The target was a bacterial lactoylglutathione lyase, and the binder was an antibody Fv with a heavy chain (HC) and a light chain (LC). The site lay along a charged helix near the target's N-terminus and extended onto neighboring loops and strands.

Target sequence: MIKGIHHISMKCGMAEELAKVREFYIELLGLKVIREWAEGMMIDTGNGLLEIFTNGDGTHCLGAIRHMALLTDDVDEIAAKVKAAGYEVFIEPNDKVIASNPPYPIRMAFCYGPLGEQVEFFMER

Starting Fv: VH: EVQLVQSGAEVKKPGASVKVSCKASGFKIKYSLIHWVRQRPGQGLEWIGWIDAYNGKTMFDPKFQGKARITVDASISTAYLELSRLRSDDTAVYYCSRTFLQYWGQGTLVTVSS VL: AVVMTQTPLSLPVTLGQPASISCKSSQSLLGGNGKTYLNWFQQRPGQSPKRLIYLVSKRASGVPDRFSGSGSGTDFTLKISRVEAEDLGVYYCWQSVNDVPTFGQGTKLEIK

Here is the predicted structure of the unmutated complex.
């Protein structure tokens, strides 16, 4: 039986990219590293892990996976923090209602992360 | 609010050593790379090396290997460049910079003359 | 080591006119992740360098939109659509794709 998402994985191709990953996910977003090894680390997001390998030259997704969404209790605060640190917020905080049955009201924003990944900040209303 | 503040100008004789400091504020130095860049009078920028403050790993341009040493003391948010066996052509302004050279220190003039 | 070659080394300009600076690398700067870590820096007289452009074409925070970067592979260009007096100084390209990053020689932008 599937139990959920264990992790999502990304690769850094160089030391500068790895430093930007730490600056964004650990320092800015306040996430914690729960394990490290010679070629990588896992960062805890609360309901799954972000795995960073340090031994790759990077591989682009083919586009089917659009973004990662991080659950937060304050989308506006996180978006403002990320923007103030010089990251591009390309969708500002806004309310949406997903037209499901029942309707699913949310608030969200998007930025580009340090490796060019799309990161969504997401909360349920 | 991100700042890199370097130590003051130095005057040295040939054969001496110098240690330049770079103090970080507005961010935690331990998560960043700190680069060092040299500019000799009237010349362009030359990359010296970096330190990954998280794990202490360093990288140098081959022409500075064995001449330059880069260290960090995260407890006081400070990186250091040490140059040994100074020569007159080591006279330059030395800059520190953060990951991807995004933020720069004000520079430190090191003058090497007899 | 990757050699970065800028042309011209000196660029006389008339204020209000466009300027263009070329940077060529001795090998491709395209990383395996599809990114090209080519940067442009500005150094005004008597000042520290300042980052203008990163990832070939992205303007750093606070950089006016009259600055633009383009290129791919080994050939890159910095353009200033209309030169202002504050733009005078030296411009450097810089690559960080491999373990030993390198600067170009610099291009001095000066009044004709």
């Amino acid at each position: 039986m599937i139990k959920g998402i264990h992790h999502i994985s990304m690769k850094c191709g160089m030391a500068e990219e790895l430093a930007k990953v730490r600056e964004f996910y650990i320092e800015l977003l306040g996430l914690k590293v729960i394990r490290e090894w010679a070629e990588g680390m896992m960062i805890d997001t609360g309901n799954g892990l972000l795995e960073i390998f340090t031994n790759g030259d990077g591989t682009h997704c083919l586009g089917a996976i659009r973004h990662m969404a991080l659950l937060t209790d304050d989308v506006d605060e996180i978006a403002a923090k990320v923007k103030a640190a010089g990251y591009e917020v390309f969708i500002e905080p806004n309310d949406k209602v997903i037209a499901s049955n029942p309707p699913y009201p949310i608030r969200m924003a998007f930025c580009y992360g340090p490796l060019g990944e799309q990161v969504e900040f997401f909360m349920e209303r | 609010e991100v700042q890199l503040v370097q130590s003051g100008a130095e005057v040295k004789k040939p054969g001496a050593s110098v240690k330049v400091s770079c103090k970080a504020s507005g961010f935690k130095i331990k998560y960043s790379l700190i680069h060092w860049v040299r500019q000799r009078p009237g010349q362009g920028l030359e990359w010296i090396g970096w330190i990954d403050a998280y794990n202490g790993k360093t990288m140098f341009d081959p022409k500075f290997q064995g001449k330059a040493r880069i260290t960090v003391d995260a407890s006081i948010s400070t990186a250091y460049l040490e140059l040994s066996r100074l020569r007159s052509d080591d006279t330059a302004v030395y800059y520190c910079s953060r990951t991807f050279l995004q933020y720069w220190g004000q520079g430190t003039l090191v003058t090497v003359s007899s | 080591a990757v050699v970065m070659t800028q042309t011209p080394l000196s660029l006389p300009v008339t204020l209000g006119q466009p300027a263009s600076i070329s940077c060529k690398s001795s090998q491709s700067l395209l990383g395996g992740n599809g990114k090209t870590y080519l940067n442009w820096f500005q150094q005004r007289p008597g000042q520290s360098p300042k980052r203008l452009i990163y990832l070939v074409s992205k303007r750093a925070s606070g950089v006016p939109d009259r600055f633009s970067g383009s290129g791919s592979g080994t050939d890159f260009t910095l353009k200033i659509s209309r030169v202002e007096a504050e733009d005078l100084g030296v411009y450097y390209c810089w690559q960080s794709v491999n373990d030993v990053p390198t600067f170009g020689q610099g291009t001095k932008l000066e009044i004709k």

All structures and effects were computed rather than measured, and real binding may differ. Numbering is sequential along each chain, and residues without an HC or LC label belong to the target. Each variant was compared with the parent sequence, the best design up to that point.

## Variant 1: HC T99N

The predicted effect of HC T99N on binding, judged against the parent sequence, was a reduction. In CDR-H3, threonine had packed against E16, A19 and K20 and hydrogen-bonded to E23. Asparagine kept only the K20 contact. Hydrogen bonds from HC S32 to E23 and from LC K35 to the L115 backbone also disappeared. Threonine's compact pairing of methyl and hydroxyl probably fitted this helix face better than an amide.

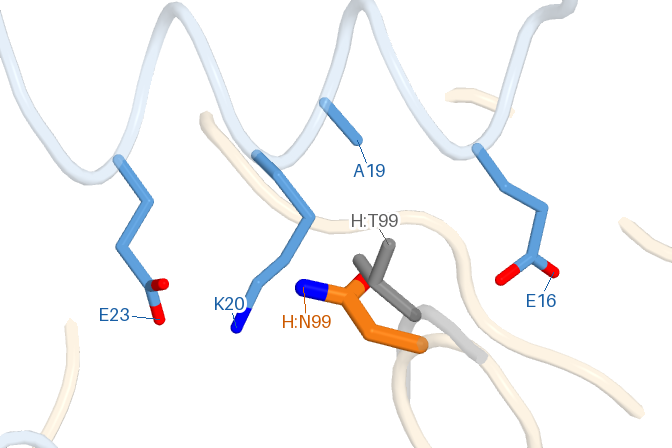
HC T99N beside E16, A19, K20 and E23, with the old side chain in gray, the new one in orange and target residues in blue. Each close-up shows one of several predicted models, with close polar atoms joined by dashes; the discussion ignores those that don't recur across predictions.

## Variant 2: HC Y54D

With HC Y54D, binding was expected to fall far below that of the parent sequence. This CDR-H2 tyrosine had packed against R22 and E36 and hydrogen-bonded to E36. With aspartate, the Fv could not be placed reliably. Losing the ring and hydroxyl was the likely cause, perhaps compounded by a negative charge near E36.

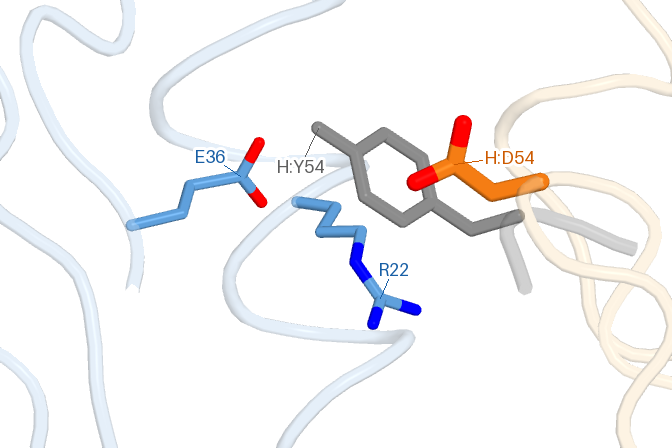
HC Y54D overlaid on the parent's pose, with R22 and E36.

## Variant 3: HC unchanged, LC L38V

LC L38V was predicted to enhance affinity over the parent sequence. Neither leucine nor valine made consistent target contact from this CDR-L1 position, but a salt bridge appeared between LC K58, in CDR-L2, and E88. The smaller side chain may have let nearby loops settle differently, though the contacts did not show how. The change was carried forward.

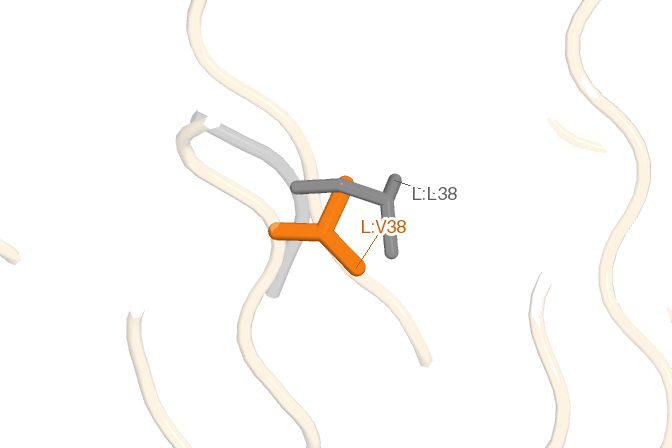
LC L38V, with no target residue near enough to be drawn.

## Variant 4: LC K35F

In the modelled complex, LC K35F bound more favorably than the parent sequence. The CDR-L1 lysine had packed against L115 and hydrogen-bonded to its backbone. Phenylalanine gave up that bond but lay against both L115 and G116. A flat, nonpolar ring plausibly suited a surface formed by leucine and the exposed backbone of glycine. The change joined LC L38V in the parent sequence.

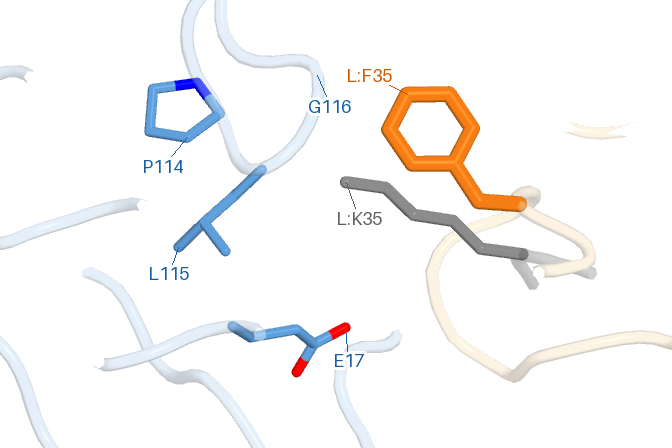
LC K35F with E17, P114, L115 and G116.

## Variant 5: LC F35M

As a result of LC F35M, predicted affinity was lost relative to the parent sequence. Where the ring had rested on L115 and G116, methionine only grazed H60 and L115. HC K28 gained packing with E27 and HC L33 with A19, but LC D99 lost its contacts with M14 and A15, including a hydrogen bond to the A15 backbone. Hydrophobicity alone seemed insufficient here, so phenylalanine stayed.

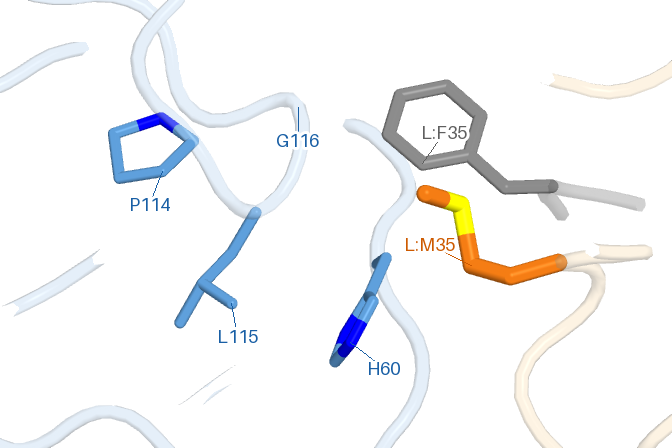
LC F35M with H60, P114, L115 and G116.

## Variant 6: LC N33I

The change LC N33I left the predicted hold on the target far looser than the parent's. This CDR-L1 asparagine had hydrogen-bonded to E17, shared a backbone-to-backbone hydrogen bond with G58, and packed against G58 and H60. Isoleucine yielded no dependable complex. Its branched, nonpolar side chain may have disturbed the close approach of the two loops.

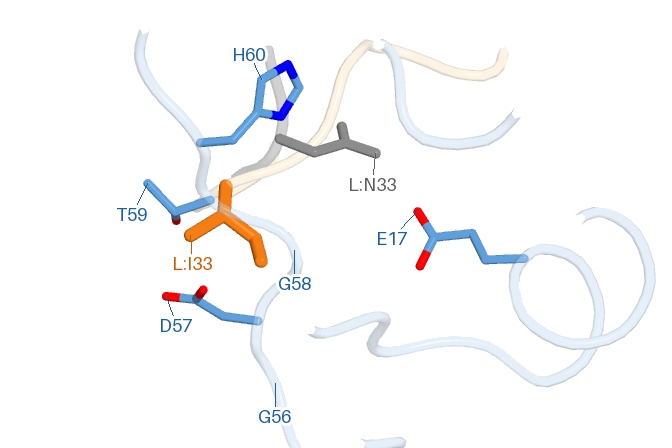
LC N33I superimposed on the parent's pose, with E17 and the target loop from G56 to H60.

## Variant 7: HC W50I

Judged against the parent sequence, the computed effect of HC W50I was a large reduction in binding. The CDR-H2 tryptophan had packed against A15, and without it the binding arrangement became uncertain. Alanine protrudes very little, so a broad ring was probably needed to reach it and fill the surrounding space.

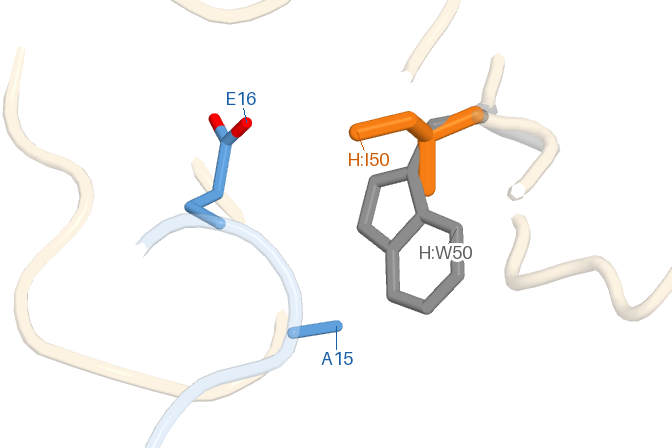
HC W50I placed on the parent's pose, with A15 and E16.

## Variant 8: LC G32D

Once LC G32D was introduced, binding was expected to decrease sharply from the parent's level. The CDR-L1 glycine had only brushed the target loop from D57 to H60, yet aspartate gave no credible placement. Crowding, repulsion from D57 or the loss of a backbone shape accessible to glycine could each have contributed.

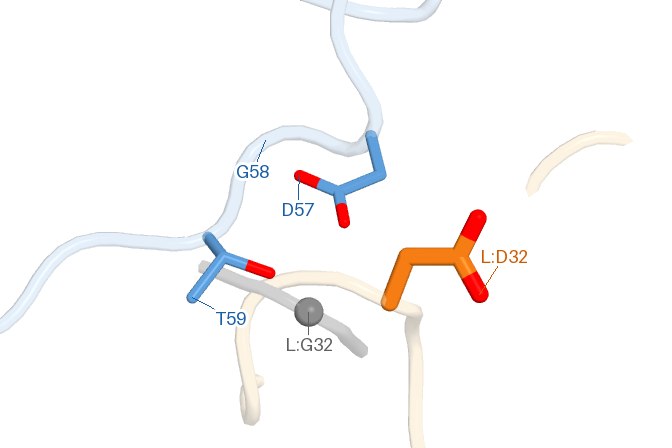
LC G32D overlaid on the parent's pose, with D57, G58 and T59.

## Variant 9: LC G34R

LC G34R, compared with the parent sequence, was predicted to strengthen binding. This CDR-L1 glycine had no persistent target contact in the parent. Arginine hydrogen-bonded to the D57 backbone and packed against G58, its length apparently bringing a donor within reach of that loop.

LC N33 gained a backbone-to-backbone hydrogen bond with H60, while losing its packing there and its bond to E17. That suggested the E17 bond alone had not explained the LC N33I result. Arginine was carried forward.

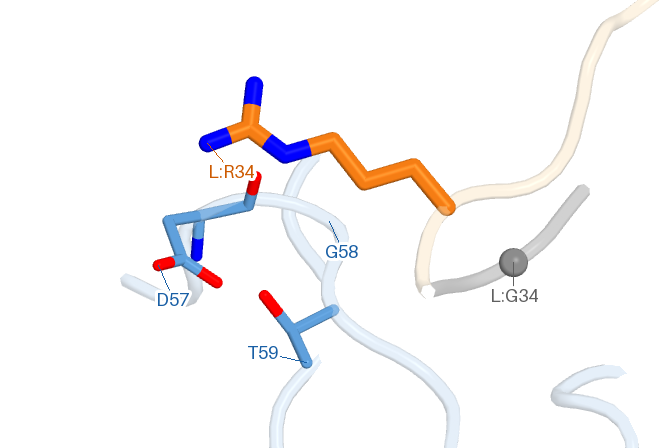
LC G34R with D57, G58 and T59.

## Variant 10: HC F100R

When modelled with the target, HC F100R bound far less favorably than the parent sequence. In CDR-H3, phenylalanine had packed against E16, E17 and K20, with its backbone hydrogen-bonded to E16. Arginine produced no trustworthy pose, despite the two nearby glutamates. The position probably called for a ring against the nonpolar stems of these side chains, and K20 may also have repelled the added charge.

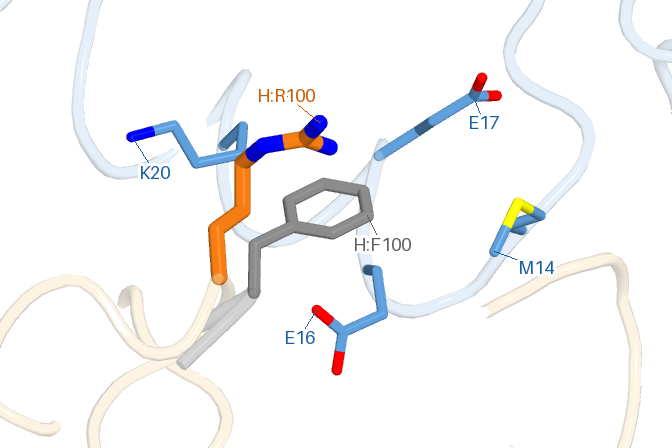
HC F100R superimposed on the parent's pose, with M14, E16, E17 and K20.

## Variant 11: HC D52S

With HC D52S, much of the parent's predicted affinity was lost. The CDR-H2 aspartate had formed a salt bridge with R22, and the serine variant found no well-defined position on the target. Being shorter and neutral, serine presumably could not replace that charge pairing.

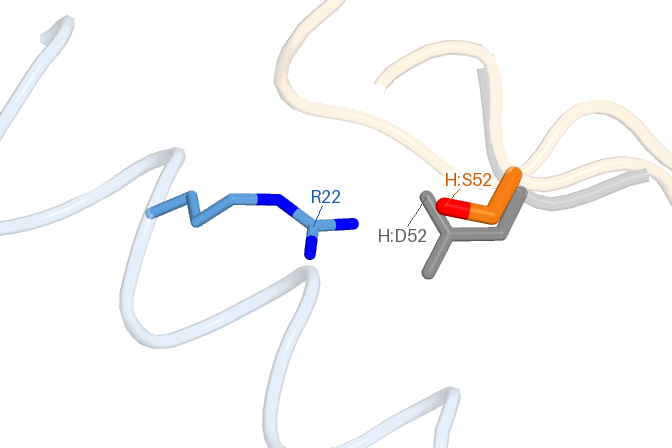
HC D52S placed on the parent's pose, with R22.

## Variant 12: LC F35N

The change LC F35N left the predicted hold about as tight as the parent's. Phenylalanine had by then packed against H60, L115 and G116. Asparagine kept the H60 contact and hydrogen-bonded to the L115 backbone, apparently offsetting the lost packing. Lysine had made such a bond too, but its length and flexibility may have carried a cost. The parent sequence was retained.

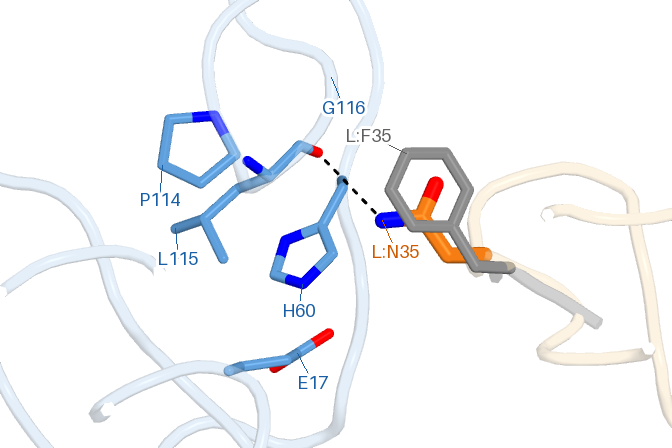
LC F35N with E17, H60, P114, L115 and G116.

## Variant 13: HC Y54V

The expected effect of HC Y54V, relative to the parent sequence, was a steep drop in binding. Tyrosine's packing against R22 and E36 and its hydrogen bond to E36 gave way to an unreliable complex. Since valine is uncharged, repulsion alone seemed unlikely to account for this position's sensitivity.

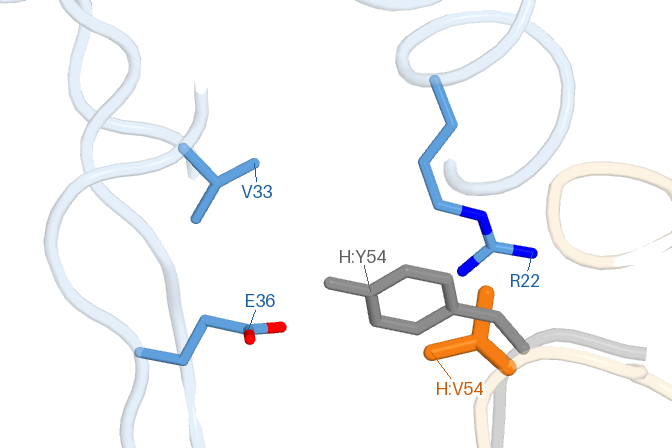
HC Y54V overlaid on the parent's pose, with R22, V33 and E36.

## Variant 14: HC Y54L

For HC Y54L, binding was expected to decrease greatly relative to the parent sequence. Leucine lost tyrosine's contacts with R22 and E36 and made no lasting ones of its own. The Fv shifted, losing the salt bridge from HC R98 to E27 and the packing of HC T99 against A19 and LC F35 against G116. All three replacements pointed to a need for tyrosine's ring, hydroxyl or both.

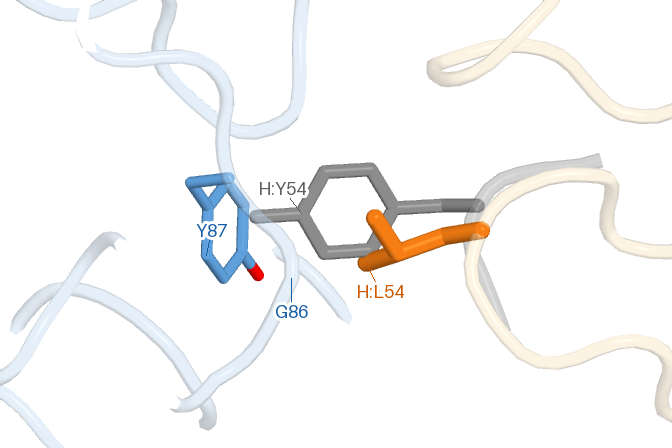
HC Y54L with the parent Fv laid onto the new pose, alongside G86 and Y87.

## Final design

The best design carried LC G34R/K35F/L38V, all in CDR-L1, with the HC unchanged. It was predicted to bind far better than the starting Fv, with a confidently modelled interface.

Final Fv: VH: EVQLVQSGAEVKKPGASVKVSCKASGFKIKYSLIHWVRQRPGQGLEWIGWIDAYNGKTMFDPKFQGKARITVDASISTAYLELSRLRSDDTAVYYCSRTFLQYWGQGTLVTVSS VL: AVVMTQTPLSLPVTLGQPASISCKSSQSLLGGNRFTYVNWFQQRPGQSPKRLIYLVSKRASGVPDRFSGSGSGTDFTLKISRVEAEDLGVYYCWQSVNDVPTFGQGTKLEIK

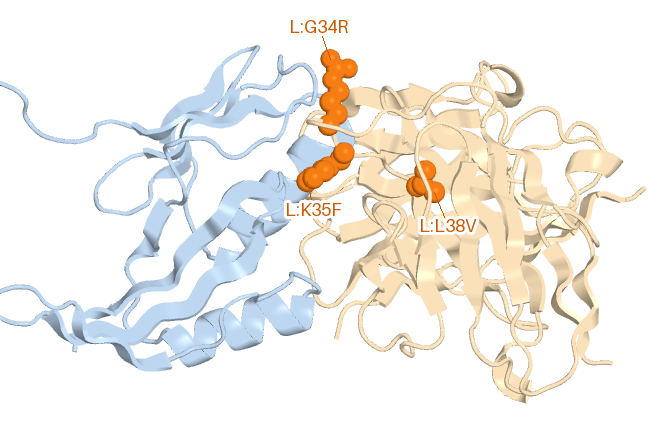
The final complex, with the target in pale blue, the binder in pale orange and the changed side chains as orange spheres.

## What the target wanted

Around the helix, the predictions favored aromatic rings at HC W50 against A15, HC F100 against E16, E17 and K20, and HC Y54 against R22 and E36. They also favored an acid at HC D52 for R22 and a compact hydroxyl side chain at HC T99 for E23. Untested contacts included the salt bridges from HC R98 to E23 and E27, and the hydrogen bonds from HC H35 to E16 and LC Y37 to E17.

Along the target's loops, the predictions favored keeping LC G32 and LC N33, with a long donor at LC R34 to reach the D57 backbone. LC position 35 accepted either phenylalanine's ring or asparagine's short amide near L115, while valine at LC position 38 helped indirectly.

They disfavored replacing the tested HC aromatics with aliphatic or charged residues, removing the acid that paired with R22, or putting an amide at HC position 99. In the LC, the choices to avoid were aspartate at 32, isoleucine at 33, and long, flexible lysine or methionine at 35.